# Fitting a nanobody to a bacterial thioredoxin domain-containing protein

This site on a bacterial thioredoxin domain-containing protein mixes nonpolar side chains with acidic residues and exposed backbone. A binder has to cover the greasy parts while giving polar groups a substitute for the water they lose.

Target sequence: MLKPNQTVPTLELPLTIDARFSLADQTPHTFTMLVFYRGKHCPICKKYLTEIGSKLGVITKRGINPFAISMDSPERAAVSHEEWETGDLPLAHSLTEDTAREWGLYISSGREGSEEPDVFSEPALFLIRPDGTLFFAQTQSAPFTRPSIDDLMDAVDFVVEKDYPARGNLT

Starting nanobody (VHH): QVQLQESGGGLVQPGGSLRLSCAASGFTDSRNYYRWYRQAPGEEREFVAFIFPVIGLKNYADSVKGRFTISRDNGKNTLYLQMNSLKPEDTAVYFCVAGDSKNKRSWGQGTQVTVSS

A model of the two together, with the target as the first chain:
Amino acid sequence: MLKPNQTVPTLELPLTIDARFSLADQTPHTFTMLVFYRGKHCPICKKYLTEIGSKLGVITKRGINPFAISMDSPERAAVSHEEWETGDLPLAHSLTEDTAREWGLYISSGREGSEEPDVFSEPALFLIRPDGTLFFAQTQSAPFTRPSIDDLMDAVDFVVEKDYPARGNLT
Amino acid sequence: QVQLQESGGGLVQPGGSLRLSCAASGFTDSRNYYRWYRQAPGEEREFVAFIFPVIGLKNYADSVKGRFTISRDNGKNTLYLQMNSLKPEDTAVYFCVAGDSKNKRSWGQGTQVTVSS
């Protein structure tokens, strides 16, 4: 389990745009926001990422660089890129099971007869400081409920205004 | 159609600076991203810098890190490459390249940069 104020694991992944994401290269003013999602098969993920995409102005105004991440293959992620109206939200793909476990994600097996891949990660949201240390972590074992983006932005405003420390920091 | 026009190239002495511009037009969707490439005579095109402007995602080739800066003017849809501490090895034609939501690339005509005494 990742602990606030500790350095997060490395993360480098291809994007659906012809580029790569490297967490080590990120220099956000406030946070890098990583939104791990289940993949193309998940309509709740589609709805959530579409909302994030529609709110990119609100997010980036606060100095937050958002990225969505799945274990999906390049081909499955390309379908989400084309069909999910996520705007300019970057979609990273090809997250490995080993890396997902390193990040403390819940991992599910695909249900027989479904469009689910054999293995995929469950939702999580992380806010990571420019120095690569963890500020906020939320993981969940099921597709239901996600952090409210509006509530999260209000929280970031409070954190920045008050210089509020990361919580849950004891190992 | 996406159209790209580079400008700002020229002759400069080693250690000098130059700023390249790329005027971009004709985009019809989101997820546009930009690169600078360069090509010296007899060489293959070489990646220089990348920007995805909406979230400020930037990458650079190792050979130019710390010396070159890619940026975009949101109001004018103009891409820039600020080149500092120029070396003779930076001599090349510099191309602006745009990618669309389907990763289709469009290339500019190029602008010559020559670094010599």

Numbering runs sequentially along each chain and follows no antibody scheme. Every design edits the parent, the best nanobody so far. All structures and outcomes here are computed, and none has been checked by experiment.

## 1. Tyr33 to Phe

Binder Tyr33, in CDR1, rests against target Ile17 and Asp18. What happens when it becomes Phe?

Prediction: The modelled interface deteriorates sharply, with no reliable placement for the nanobody. Only a hydroxyl is removed, so that group seems to matter, though the starting contacts do not show why.

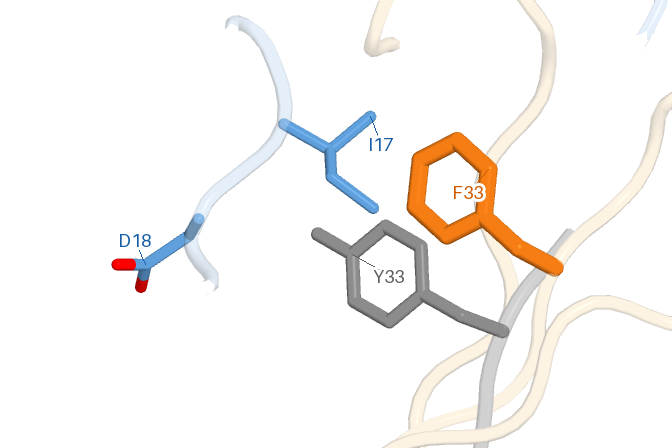
Tyr33 to Phe beside target Ile17 and Asp18, with the old side chain gray, the new one orange and target residues blue. Each close-up shows one of several predicted models, with close polar atoms joined by dashes; a bond that most other predictions lack is treated as absent in the text.

## 2. Tyr33 to Ile, Arg105 to Leu

Binder Arg105, in CDR3, forms a salt bridge with target Asp18, which Tyr33 also touches. How do Ile33 and Leu105 fare?

Prediction: The design comes out behind, and its position is uncertain. Losing the phenol ring, the positive charge or both could be responsible.

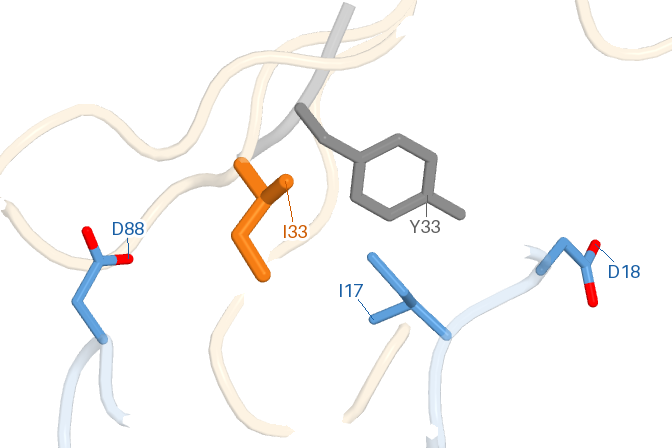
Tyr33 to Ile near target Ile17, Asp18 and Asp88.

## 3. Phe52 to Val, Arg105 to Leu

Binder Phe52, in CDR2, lies against target Ile17, Asp88 and Pro90. What if it becomes Val while Leu replaces the salt-bridging Arg105?

Prediction: A much weaker binder is expected, and no dependable arrangement emerges. Val has less reach and Leu cannot pair with an acid, but their effects cannot be separated.

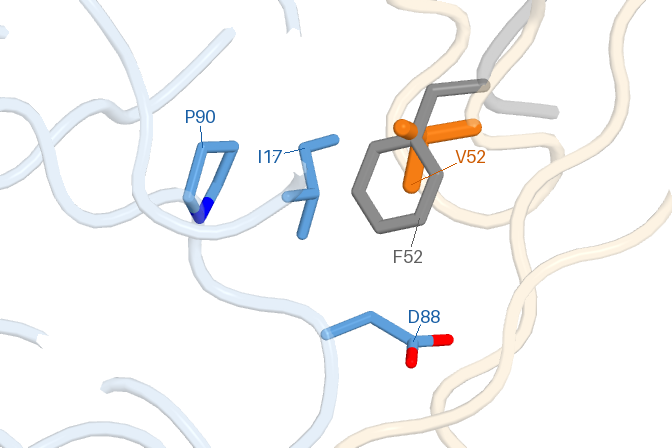
Phe52 to Val with target Ile17, Asp88 and Pro90.

## 4. Tyr33 to Leu, Ile55 to Ser

Binder Tyr33 meets target Ile17 and Asp18, while Ile55 in CDR2 covers target Pro66, Phe67 and Pro90. What follows from Leu33 and Ser55?

Prediction: The pair is predicted to be very harmful, leaving the docking unresolved. Small, polar Ser probably suits that nonpolar patch poorly, although losing Tyr33 might suffice.

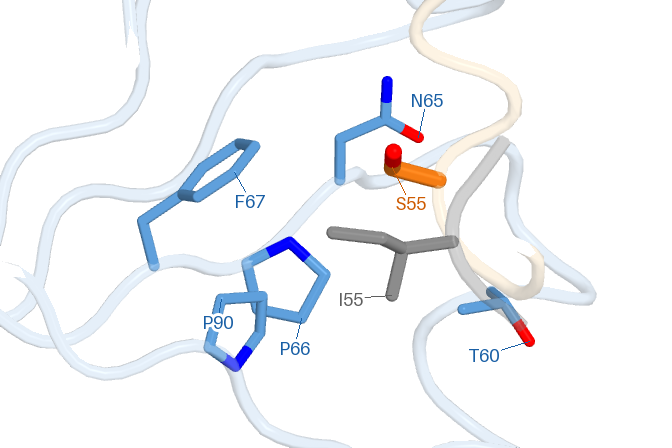
Ile55 to Ser, overlaid on the parent's pose, with target Thr60, Asn65, Pro66, Phe67 and Pro90.

## 5. Phe50 to Ala, Leu57 to Asp

In CDR2, Phe50 touches target Ala19 and Leu57 touches target Phe67. How do Ala50 and Asp57 compare?

Prediction: They come out far behind, without a trustworthy placement. Ala may leave a gap, and Asp may pay to shed water beside an aromatic ring.

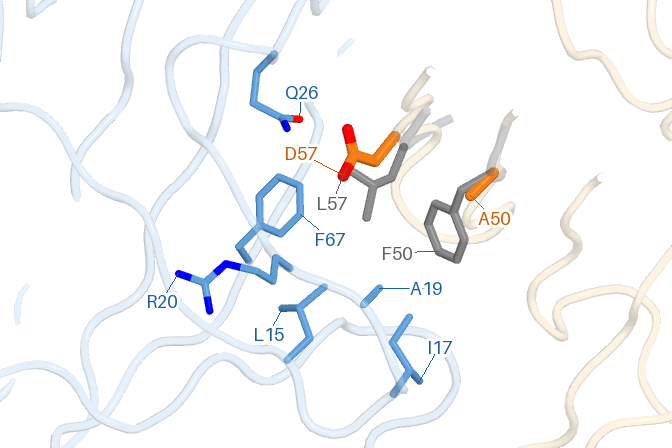
Phe50 to Ala and Leu57 to Asp, overlaid on the parent's pose, near target residues including Ala19 and Phe67.

## 6. Tyr33 to Phe, Leu57 to Ile

What if binder Tyr33, beside target Ile17 and Asp18, becomes Phe while Leu57, against target Phe67, becomes its isomer Ile?

Prediction: The modelled interface deteriorates greatly and its geometry is uncertain. Phe33 alone already carries a large penalty, so this says little about Ile57.

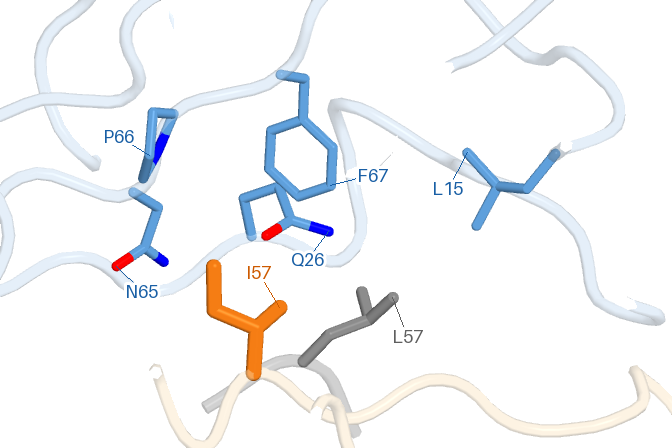
Leu57 to Ile among target Leu15, Gln26, Asn65, Pro66 and Phe67.

## 7. Phe52 to Met

The ring of binder Phe52 spans target Ile17, Asp88 and Pro90. What does Met do in its place?

Prediction: The modelled interface improves greatly, and this design becomes the parent. Met52 touches only target Asp88, which gains hydrogen bonds from binder Asn32 and Tyr33, while binder Val54 and Asn103 give up some contacts. The flexible chain plausibly makes room for polar neighbours to reach the acid.

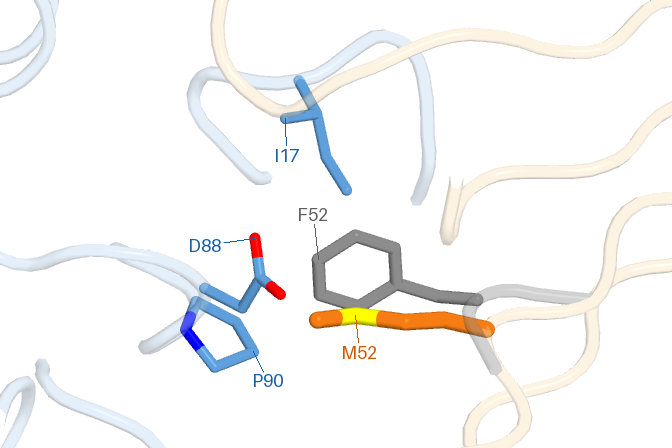
Phe52 to Met beside target Ile17, Asp88 and Pro90.

## 8. Ile55 to Val

Binder Ile55 now sits against target Leu56, Pro66, Phe67 and Pro90, and its backbone hydrogen-bonds to target Asn65. What comes of shortening it to Val?

Prediction: This is expected to be a far weaker binder. Val55 loses Phe67 and the Asn65 bond, and binder Asn32 and Tyr33 let go of target Asp88. The extra carbon of Ile may help seat the whole interface.

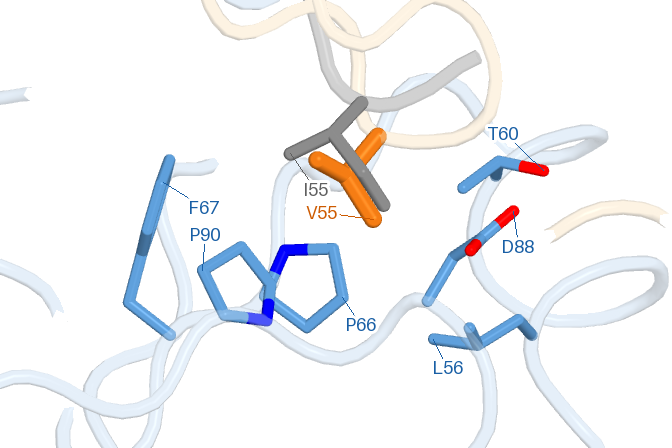
Ile55 to Val with target Leu56, Thr60, Pro66, Phe67, Asp88 and Pro90.

## 9. Val54 to Leu, Gly56 to Asn

In CDR2, Val54 only grazes target Thr60, and Gly56 brushes target Gln26 and Asn65. How do Leu54 and Asn56 fare?

Prediction: The design comes out ahead, and both edits carry forward. Leu54 settles against Thr60, while Asn56 just reaches target Thr27. Binder Arg35 gains a hydrogen bond to the target's Ile17 backbone, and Ile55 leaves target Leu56. The longer reach of Leu is a plausible cause, but neither edit is tested alone.

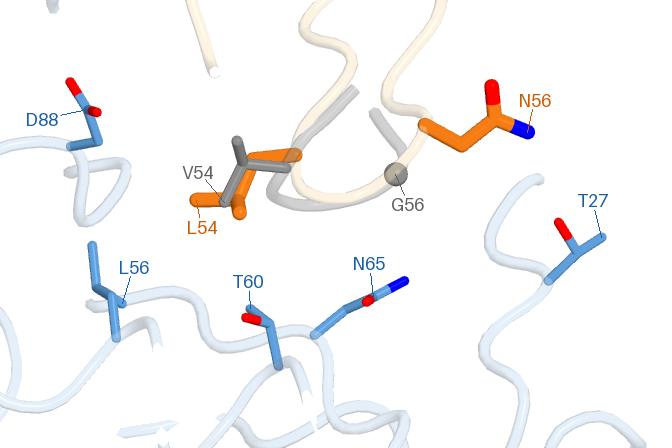
Val54 to Leu and Gly56 to Asn near target Thr27, Leu56, Thr60, Asn65 and Asp88.

## 10. Pro53 to Glu

Binder Pro53, in CDR2, has no lasting contact with the target. Does Glu change anything?

Prediction: The edit is predicted to be harmless but no real gain, so the parent stays. Contacts shift a little elsewhere, while Glu53 also remains free of the target, which probably explains the tolerance.

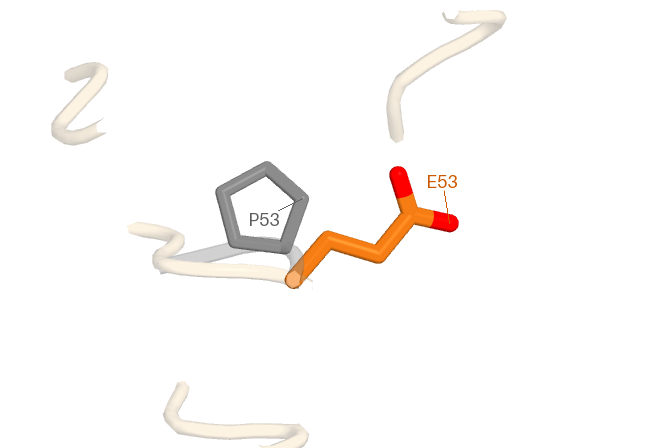
Pro53 to Glu, with no target residue near enough to draw.

## 11. Arg35 to Lys

Binder Arg35, in CDR1, hydrogen-bonds to the backbone of target Ile17 and Asp18. What happens with Lys, which is also positive?

Prediction: The design falls far behind. Lys35 bonds to the same residues, but binder Tyr33 and Met52 lose target Asp88 as new contacts form elsewhere. Perhaps the longer, flat-ended Arg holds the nanobody at a more suitable angle.

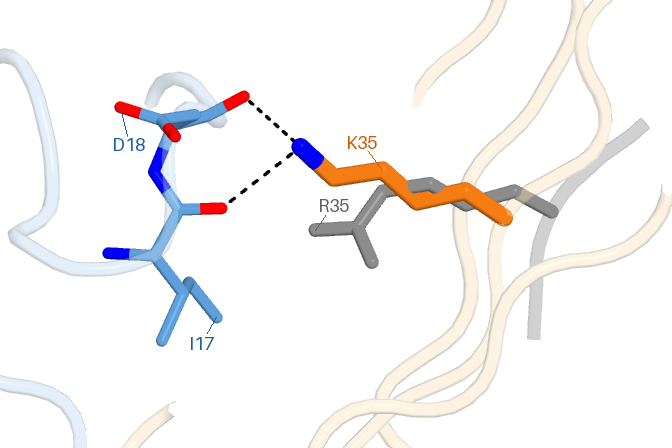
Arg35 to Lys beside target Ile17 and Asp18.

## 12. Asp29 to Pro, Lys58 to Ile

Neither Asp29 in CDR1 nor Lys58 in CDR2 consistently touches the target. What do Pro29 and Ile58 bring?

Prediction: The design comes out about level, and the parent is kept. Neither new residue engages the target, which likely explains why so little changes.

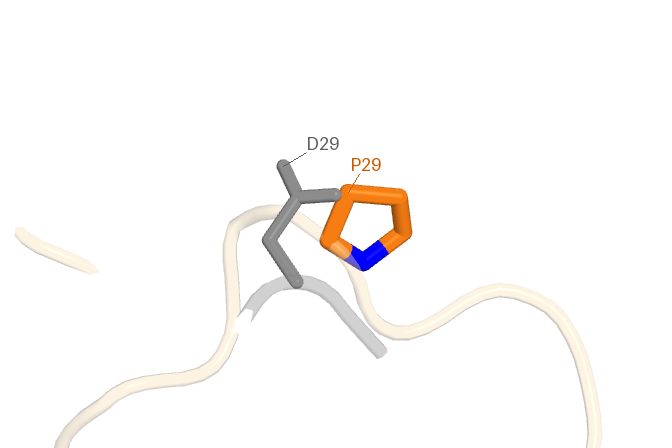
Asp29 to Pro, with no target residue within drawing distance.

## 13. Leu54 to Val, Asn56 to Arg

Binder Leu54 leans on target Thr60, and Asn56 skims target Thr27. What if they become Val and Arg?

Prediction: The modelled interface deteriorates severely. Val54 meets target Leu56 instead of Thr60, and Arg56 hardly reaches target His29. An earlier parent accommodates Val54, which casts suspicion on bulky, charged Arg56, though both may contribute.

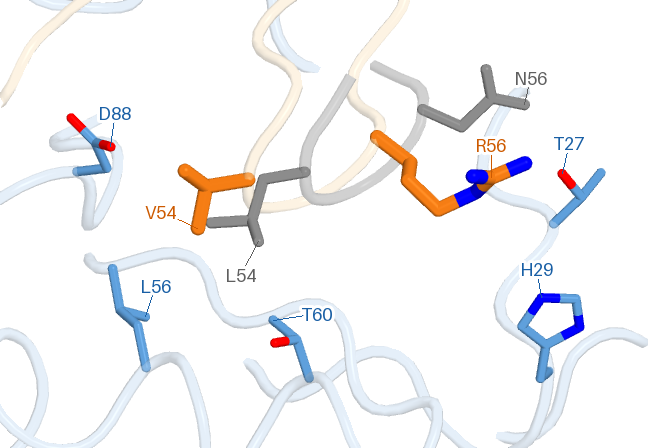
Leu54 to Val and Asn56 to Arg among target Thr27, His29, Leu56, Thr60 and Asp88.

## 14. Arg35 to Lys, Leu57 to Glu

Binder Arg35 holds the target backbone at Ile17 and Asp18, and Leu57 lies on target Phe67. How does Lys35 with Glu57 compare?

Prediction: Much weaker binding is expected, with no convincing placement. Lys35 alone is very harmful in the prediction, so any added cost of a charge beside Phe67 remains an inference.

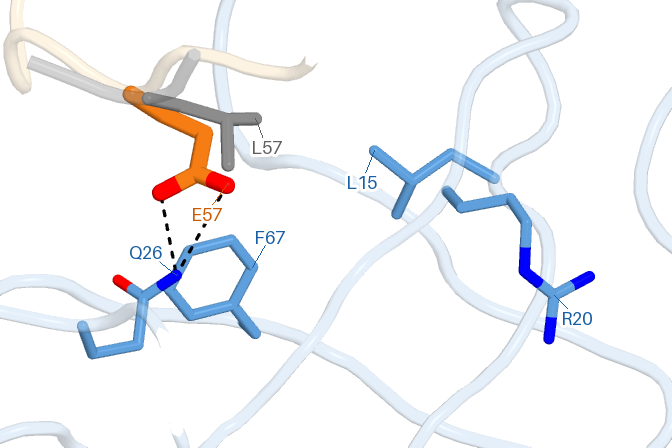
Leu57 to Glu near target Leu15, Arg20, Gln26 and Phe67.

## 15. Tyr33 to Leu, Met52 to Arg

Binder Tyr33 now touches target Ile17 and hydrogen-bonds to target Asp88, where Met52 also rests. What results from Leu33 and Arg52?

Prediction: The pair comes out far behind, and the docking is uncertain. Arg could in principle pair with Asp88, but it may crowd the site, and Leu cannot supply the hydrogen bond of Tyr.

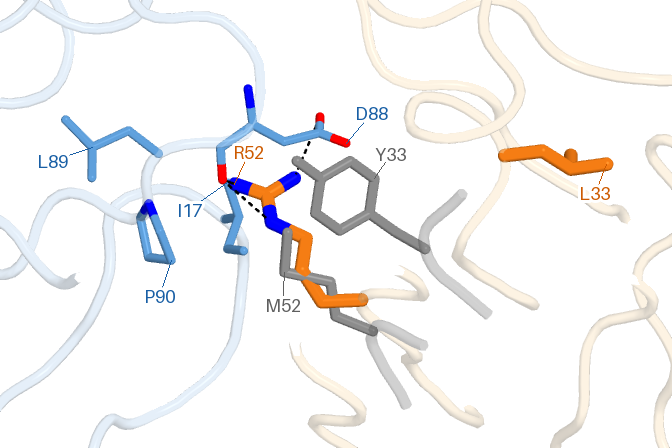
Tyr33 to Leu and Met52 to Arg with target Ile17, Asp88, Leu89 and Pro90.

## 16. Arg105 to His

Binder Arg105 still forms its salt bridge with target Asp18. What is the effect of His?

Prediction: The edit is predicted to be harmful. His105 makes no lasting target contact, and binder Tyr33 and Met52 lose target Asp88. Shorter and mostly neutral, His is probably unable to sustain the charge pairing.

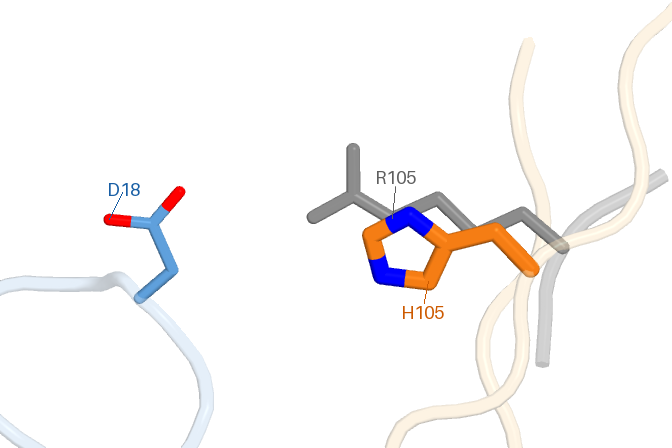
Arg105 to His near target Asp18.

## What this target wants from a binder

Design 9 is the overall best, carrying Phe52 to Met, Val54 to Leu and Gly56 to Asn. It comes out far ahead of the start, with a confidently modelled interface.

Final sequence: QVQLQESGGGLVQPGGSLRLSCAASGFTDSRNYYRWYRQAPGEEREFVAFIMPLINLKNYADSVKGRFTISRDNGKNTLYLQMNSLKPEDTAVYFCVAGDSKNKRSWGQGTQVTVSS

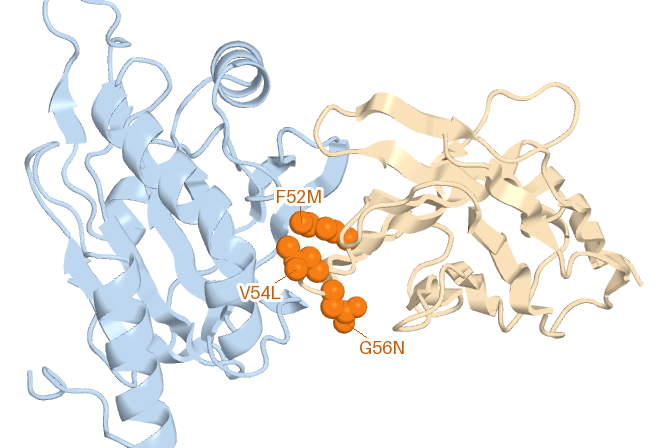
The final complex, with the target pale blue, the binder pale orange and side chains that differ from the start as orange spheres.

For the target's polar groups, the predictions favor binder Tyr33 bonding to Asp88, Arg35 holding the backbone of Ile17 and Asp18, and Arg105 pairing with Asp18. Binder Asn59, Ser101 and Lys102 add hydrogen bonds whose importance is untested.

In CDR2, they favor flexible Met over Phe at position 52, and Ile over Val at 55 against target Phe67. Nonpolar Phe50, Leu54 and Leu57 appear to suit target Ala19, Thr60 and Phe67 respectively, although that evidence comes from combined edits.

The predictions argue against shrinking these nonpolar side chains or making them polar, and against assuming that similar residues, such as Phe for Tyr33 or Lys for Arg35, are interchangeable. Binder positions 29, 53 and 58 tolerate the edits tried but show no predicted gain.